Interviewer: What is the starting design, and how does it sit? The target is a bacterial SnoaL-like domain-containing protein: MSLEEKIVSAVHTYLASFERKDLDAIIDLYADDCWIEDPVGSDRKVGKPALREFYQIAMDAGAKGTLESEIRVAGNEAAFAFCIEIETKKGPMTINPIDVMTFNEEGKITSMRAFFGPRNQRMV

The binder is a nanobody, numbered sequentially along its chain: QVQLVESGGGLVQAGGSLRLSCAASERADSINSMGWFRQAPGKEREFVAAIDLMFGNTDYADSVKGRFTISRDNNKNTISLQMNSLKPEDTAVYYCAASVLLGPLRPESDYEHWGQGTQVTVSS

Backbone model:
């Protein structure tokens, strides 16, 4: 598979893994030397143990991810818009982030930044 | 209705410490962010600190960074503000605020619920 094909496959796996609650599948998409900012502006979470903590919280909230745009790939980077639905005590809430990811030559994610703010969230 | 009750204000000498608390009512079924604002006499209310209750992400005003720490207690719908190295300039009424949105949130307009405030006075 080309690097582009690996990147597209990784993004689809990333989104599908939330509904399946497959924490190992999400973490295996990342390189060992990785970090995330989710949302952008928050403290960076570095390395797979920190990412496991983060994604476990999202999965416990019942996160379900749906792609909203074509995945844009340029070189070793990708950007895509998607919808995450989570459960709250008052009902479902949707968040519409744009993720920007960087990848290594093996197609593993080296960084992820999630762009969303107050205007990209609503109760359903 | 969500009700927010602040406590822990008082008089302290410069260089001292105080810990503020804010409890949200048990009817706060979908509060996802909380924060602290303050208003000194003759000044506009300003952002101090905020926390996202789901993921624990925090944000601080530059004037308090390194001296103040916001934290949450997941069991009690309660946040705290540990204020160290207090200065006369920190003298203000401190307000707790809450939002249904994932945070951390800076603008006052993103918060729907507000407490009545607690006085902090730092003497020189």
């Amino acid at each position: 598979m080309s690097l582009e094909e690996k990147i597209v496959s990784a993004v689809h796996t990333y989104l599908a893994s939330f509904e399946r609650k497959d924490l190992d599948a999400i973490i295996d998409l990342y390189a060992d030397d990785c970090w995330i900012e989710d949302p952008v502006g928050s403290d960076r979470k570095v390395g797979k143990p920190a990412l496991r903590e983060f994604y476990q919280i999202a999965m416990d909230a019942g996160a379900k991810g749906t792609l909203e745009s074509e995945i844009r790939v340029a070189g070793n980077e990708a950007a895509f818009a998607f919808c995450i639905e989570i459960e709250t005590k008052k009902g479902p809430m949707t968040i519409n982030p744009i993720d920007v990811m960087t990848f290594n030559e093996e197609g593993k994610i080296t960084s992820m930044r999630a762009f969303f703010g107050p205007r990209n969230q609503r109760m359903v | 209705q969500v009700q927010l009750v602040e406590s822990g204000g008082g008089l302290v000498q410069a260089g001292g410490s105080l810990r503020l608390s804010c409890a949200a009512s048990e009817r706060a079924d979908s509060i996802n962010s909380m924060g602290w604002f303050r208003q000194a006499p003759g000044k506009e209310r300003e952002f101090v600190a905020a926390i996202d209750l789901m993921f624990g992400n925090t944000d601080y005003a530059d004037s308090v960074k390194g001296r103040f720490t916001i934290s949450r207690d997941n069991n009690k719908n309660t946040i705290s503000l540990q204020m160290n190295s207090l200065k006369p300039e920190d003298t203000a009424v401190y307000y707790c605020a809450a939002s249904v949105l994932l945070g951390p949130l800076r603008p006052e307009s993103d918060y729907e619920h507000w407490g009545q405030g607690t006085q902090v006075t730092v003497s020189s």

Designer: Every structure and outcome here is a computed prediction, untested by experiment. In CDR1, Asp29 and Ser30 rest against the target's Lys89 and Lys90. In CDR2, Met54 lies on the target's Ala61 and Ile86, Phe55 meets a helix, and Asn57 hydrogen-bonds to loop residues. In CDR3, Leu101, Leu102 and Asp110 reach the target's Ile95, Pro118 and Gln121.

Interviewer: What does Asn32 to Leu do in CDR1?

Designer: It is predicted to be harmless, with no gain. Asn32 only grazes the target's Thr88 and Met93. Leucine settles against Met93, a reasonable nonpolar pairing, but the baseline, our best design so far, stays unchanged.

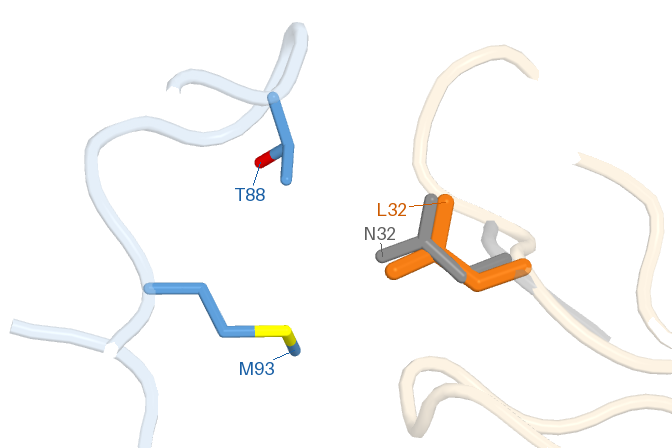
Asn32 to Leu near the target's Thr88 and Met93, with the old side chain gray, the new one orange and target residues blue. Each close-up shows one of several predicted models, with close polar atoms joined by dashes; some don't hold up in repeat predictions, and the text doesn't count them.

Interviewer: And Leu102 to Lys, in CDR3?

Designer: That is predicted to be very harmful. Leu102 leans on the target's Ile95 while its backbone hydrogen-bonds to Gln121. With lysine, no reliable binding pose emerges, probably because a charge is costly to bury on this nonpolar surface.

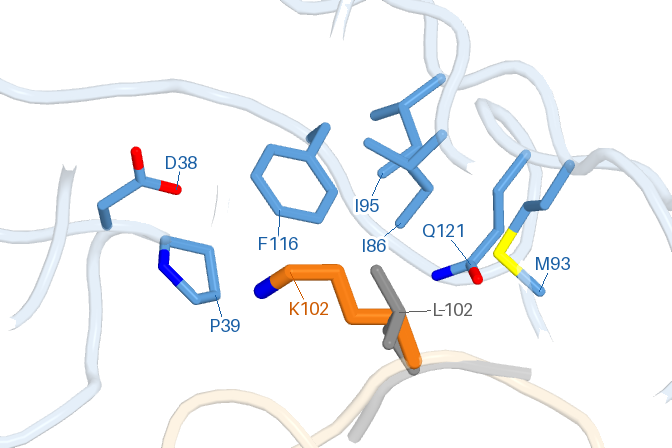
Leu102 to Lys, with target residues including Met93, Ile95 and Gln121.

Interviewer: How about Asn32 to Met?

Designer: The prediction is neutral. Methionine turns asparagine's faint touch on the target's Thr88 into real packing, while the binder's Leu102 trades the target's Ile95 for Phe116. Contacts shift without a net benefit.

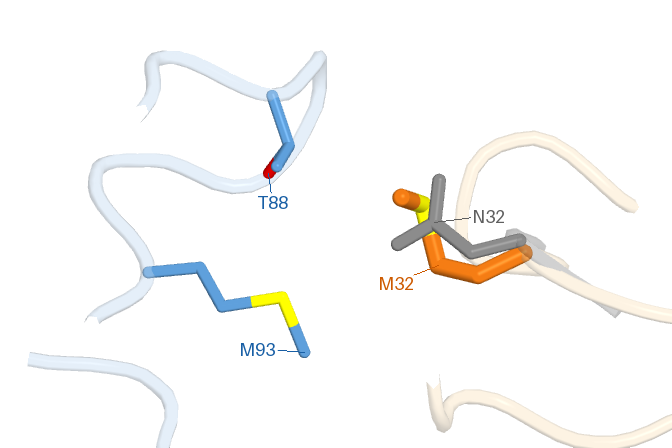
Asn32 to Met beside the target's Thr88 and Met93.

Interviewer: What happens with Met54 to Asp in CDR2?

Designer: It is predicted to be severely harmful. Methionine lies against the target's Ala61 and Ile86, and the aspartate variant has no dependable pose. Those side chains offer a carboxylate nothing to replace the water it would shed, which likely explains it.

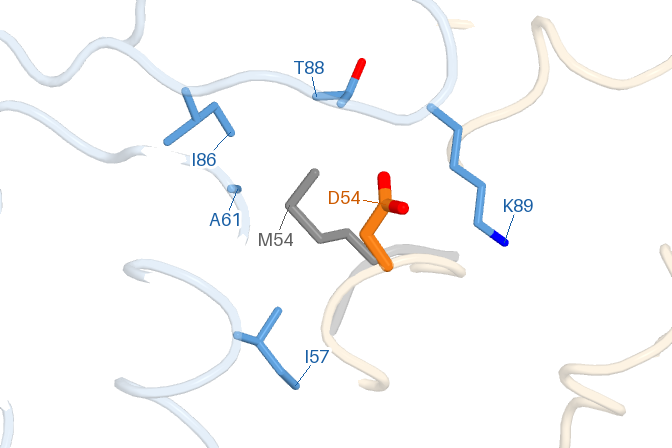
Met54 to Asp, with target residues including Ile57, Ala61 and Ile86.

Interviewer: What about Asp29 to Lys, Phe55 to Tyr and Leu102 to Ile together?

Designer: The combination is predicted to be very harmful, leaving the pose uncertain. Lysine replaces an acid beside the target's Lys89, risking repulsion. Tyrosine adds a hydroxyl where Phe55 meets the target's nonpolar Phe54, Ile57 and Ala58. Isoleucine changes the shape presented to Ile95. This variant cannot separate those possibilities.

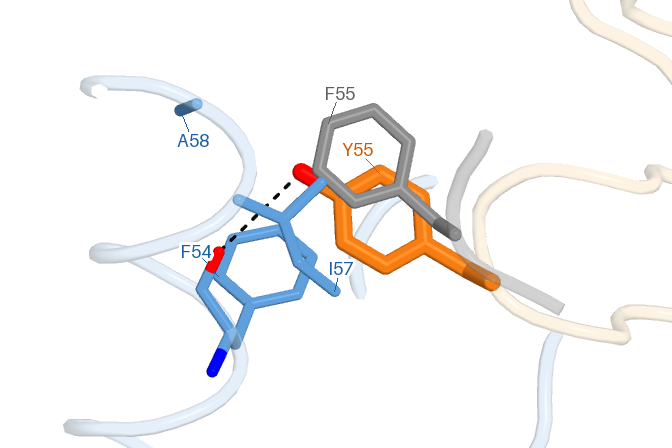
Phe55 to Tyr by the target's Phe54, Ile57 and Ala58.

Interviewer: And Val100 to Glu, Leu101 to Phe and Leu105 to Pro, all in CDR3?

Designer: Together they are predicted to be helpful, and this becomes the baseline. Glu100 brushes the target's Met93, as valine does, and also Lys90. Phe101 keeps leucine's partners, Pro118 and Gln121, while position 105 still only skims Pro118. Elsewhere, the binder's Met54 gains the target's Thr88, its Thr58 hydrogen-bonds to Asp43, and its Leu102 loses Ile95. An aromatic ring suits a proline surface, and Pro105 may stiffen the loop, but no single mutation can take the credit.

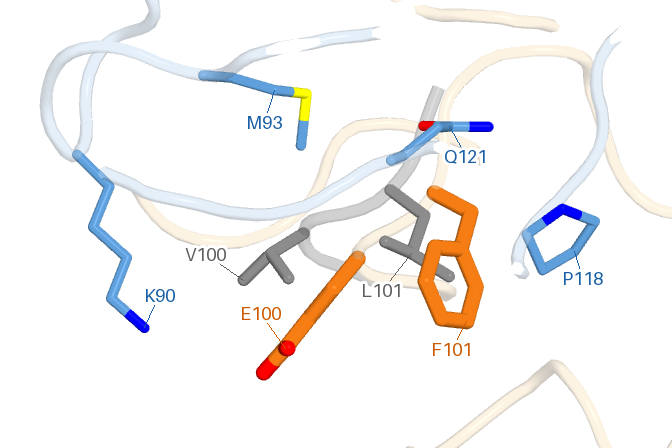
Leu101 to Phe and Val100 to Glu, with the target's Lys90, Met93, Pro118 and Gln121.

Interviewer: What comes of Asn57 to Ser in CDR2?

Designer: This mutation is predicted to be helpful and is carried forward. Asparagine hydrogen-bonds to the target's Asp38 backbone and to Lys45, and rests on Ser42. Serine keeps only the Asp38 bond. The contacts don't explain the gain, though a smaller side chain may fit this loop more easily.

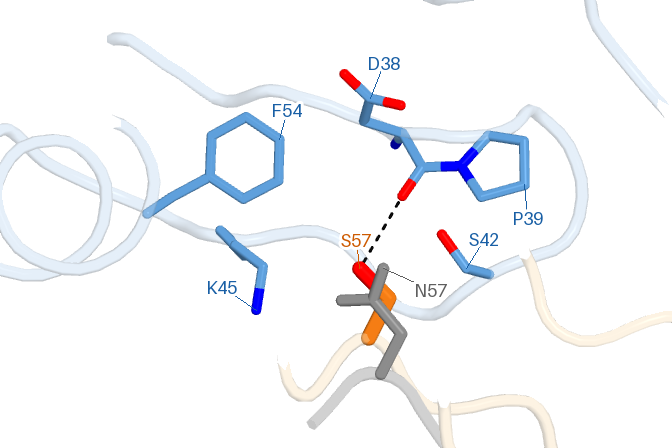
Asn57 to Ser near the target's Asp38, Ser42 and Lys45.

Interviewer: How does Phe55 to Trp fare?

Designer: It is predicted to be harmful. Both rings contact the target's Phe54, Ile57, Ala58 and Ile86, and tryptophan adds a hydrogen bond to the Phe54 backbone. Perhaps the larger ring fits less comfortably. An extra hydrogen bond does not guarantee a better design, and phenylalanine stays.

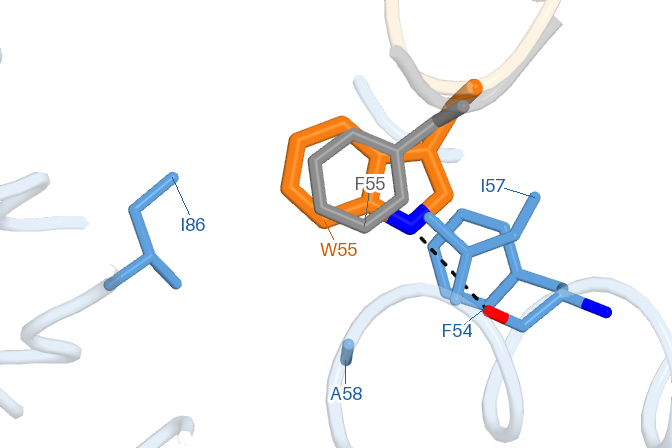
Phe55 to Trp among the target's Phe54, Ile57, Ala58 and Ile86.

Interviewer: And Asp110 to Glu in CDR3?

Designer: The swap is predicted to be harmless but no improvement. Either acid rests on the target's Pro118. A salt bridge from the binder's framework Lys65 to the target's Asp43 disappears without evident cost. The baseline keeps aspartate.

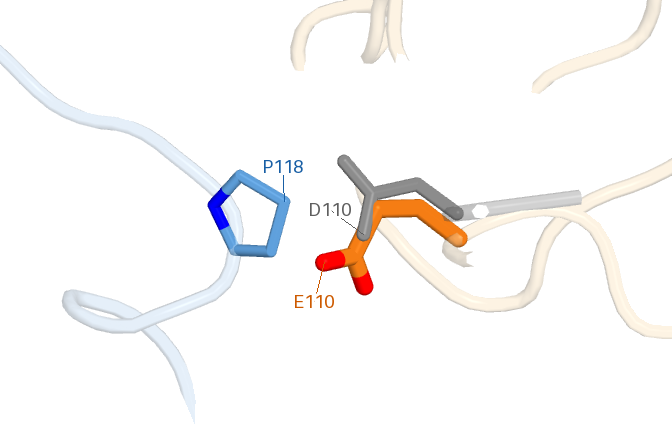
Asp110 to Glu next to the target's Pro118.

Interviewer: What about combining Asp29 to His, Thr58 to Trp and Leu102 to His?

Designer: That set is predicted to be highly harmful, and no trustworthy pose remains. In the baseline, Asp29 hardly reaches the target's Lys89 and Lys90, but Thr58 bonds to Asp43 through both backbone and side chain, and Leu102 lies on Met93 and Ile95. Tryptophan removes threonine's hydroxyl and adds bulk, while His102 brings polarity to a greasy patch. Either could be responsible, and His29 is not ruled out.

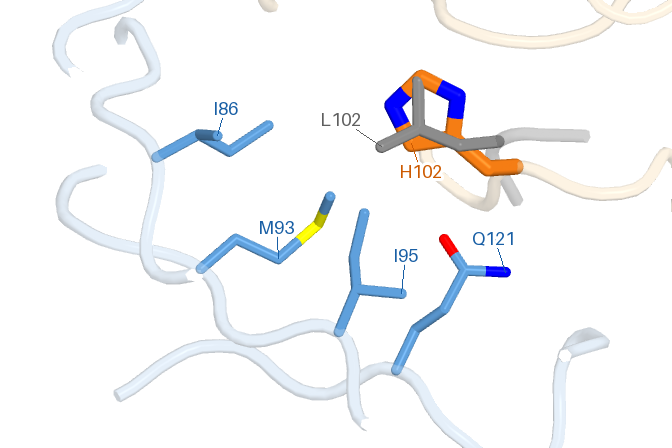
Leu102 to His, with the target's Ile86, Met93, Ile95 and Gln121.

Interviewer: And Asp59 to Leu, Phe101 to Ile and Leu102 to Ile?

Designer: Jointly they are predicted to be harmless, and the baseline stands. Position 59 remains in faint contact with the target's Gly41 and Ser42. Ile101 keeps Pro118 but gives up Gln121, and the binder's Asp110 leaves Pro118. Ile102 preserves leucine's packing on Met93 and Ile95 and its backbone bond to Gln121. Isoleucine can apparently serve here, which points suspicion toward Lys29 or Tyr55 in the earlier combination.

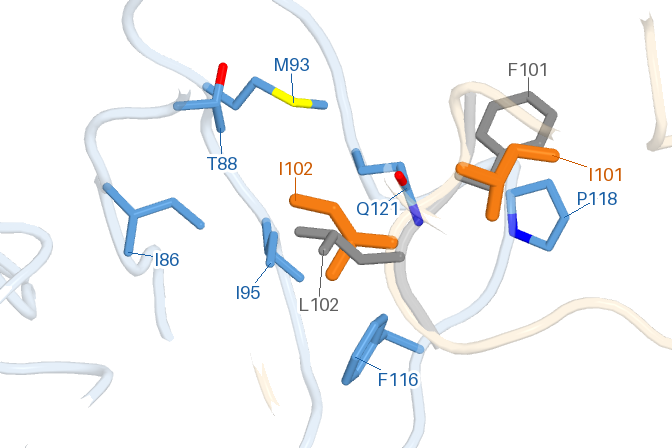
Leu102 to Ile and Phe101 to Ile, with target residues including Met93, Ile95, Pro118 and Gln121.

Interviewer: What do Ser30 to Lys, Phe55 to Tyr and Asp110 to Met do together?

Designer: They are predicted to be very harmful, with no convincing pose. Ser30 just reaches the target's Lys90, so lysine could bring like charges together. Met110 removes the acid beside Pro118, and Tyr55 again offers a hydroxyl to the nonpolar helix face. Both variants containing Tyr55 fare badly, but each also adds a lysine to CDR1, so the cause stays open.

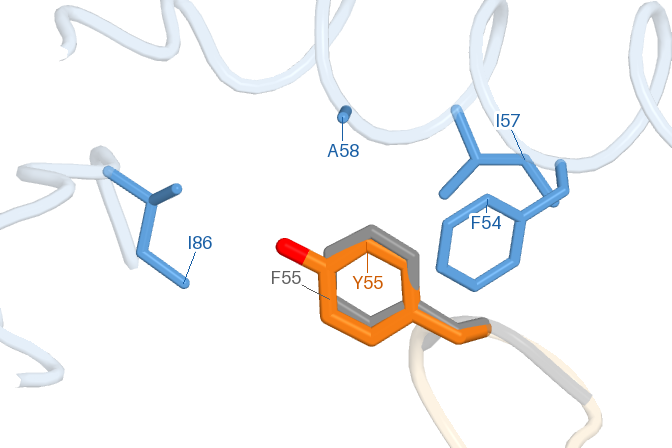
Phe55 to Tyr, with the target's Phe54, Ile57, Ala58 and Ile86.

Interviewer: How about Asp59 to Ser alone?

Designer: Neutral is the prediction, so it isn't kept. Aspartate skims the target's Gly41 and Ser42, whereas serine hydrogen-bonds to the Gly41 backbone. At the interface's edge, such a bond may do little more than replace one to water.

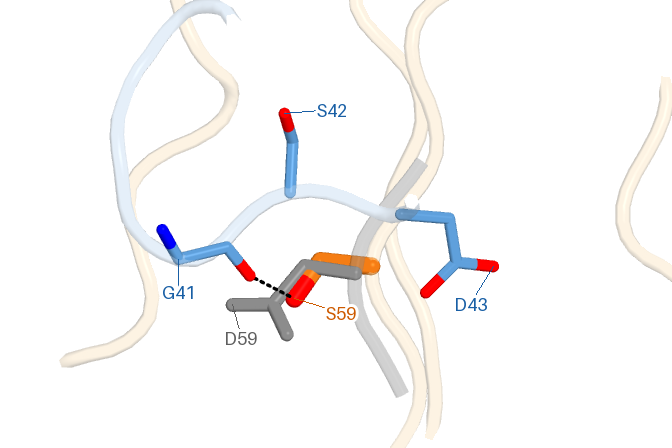
Asp59 to Ser by the target's Gly41, Ser42 and Asp43.

Interviewer: What does Asn32 to Leu do on the current baseline?

Designer: Here it is predicted to be helpful, and it joins the baseline. Asparagine scarcely meets the target's Met93, while leucine nestles against Lys89, Lys90 and Met93, plausibly using the lysines' nonpolar stems. The binder's Ile31 and Glu100 gain backbone hydrogen bonds to Lys89 and Lys90 respectively, although Leu102 loses Met93. This mutation is neutral in the starting design, so its value seems to depend on the changes adopted since.

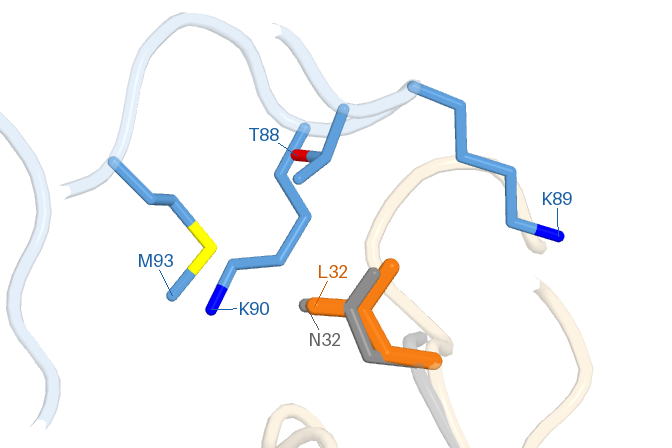
Asn32 to Leu among the target's Thr88, Lys89, Lys90 and Met93.

Interviewer: And Phe101 to Tyr?

Designer: It is predicted to be harmless, without benefit. Both rings lie against the target's Pro118 and Gln121, and the hydroxyl finds no new partner. Phenylalanine remains.

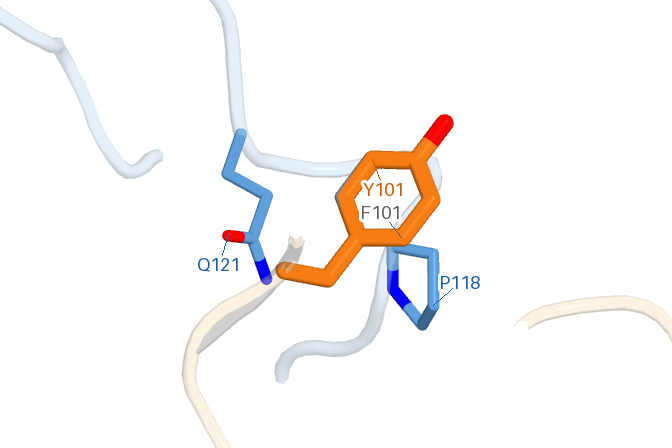
Phe101 to Tyr beside the target's Pro118 and Gln121.

Interviewer: Which design comes out best overall?

Designer: The one carrying Asn32 to Leu, Asn57 to Ser, Val100 to Glu, Leu101 to Phe and Leu105 to Pro. It is predicted to be far better than the start, with a confidently modelled interface: QVQLVESGGGLVQAGGSLRLSCAASERADSILSMGWFRQAPGKEREFVAAIDLMFGSTDYADSVKGRFTISRDNNKNTISLQMNSLKPEDTAVYYCAASEFLGPPRPESDYEHWGQGTQVTVSS

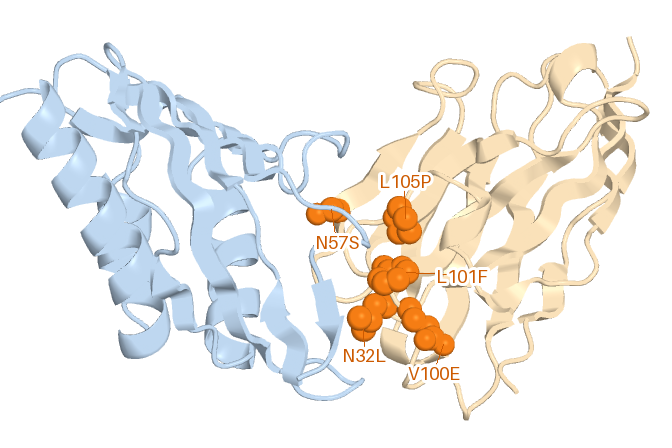
The whole final complex, with the target pale blue, the binder pale orange and side chains that differ from the start as orange spheres.

Interviewer: So what does this target want from a binder?

Designer: The predictions favor nonpolar anchors surrounded by hydrogen bonds, many involving backbone. Binder Met54 and Phe55 cover the target's helix face and Ile86. Leu32, alongside the CDR3 changes and Ser57, fits against the target's Lys89, Lys90 and Met93. Binder position 102 suits leucine, or apparently isoleucine, with its backbone bonded to Gln121, and position 101 accepts either phenylalanine or tyrosine over Pro118. On the polar side, small Ser57 and Thr58 engage the target's Asp38 and Asp43, while position 59 is permissive.

The predictions argue against aspartate at binder position 54, lysine at 102 and tryptophan at 55. Tyr55, Trp58, His102 and added CDR1 lysines are suspect, though only seen in combinations.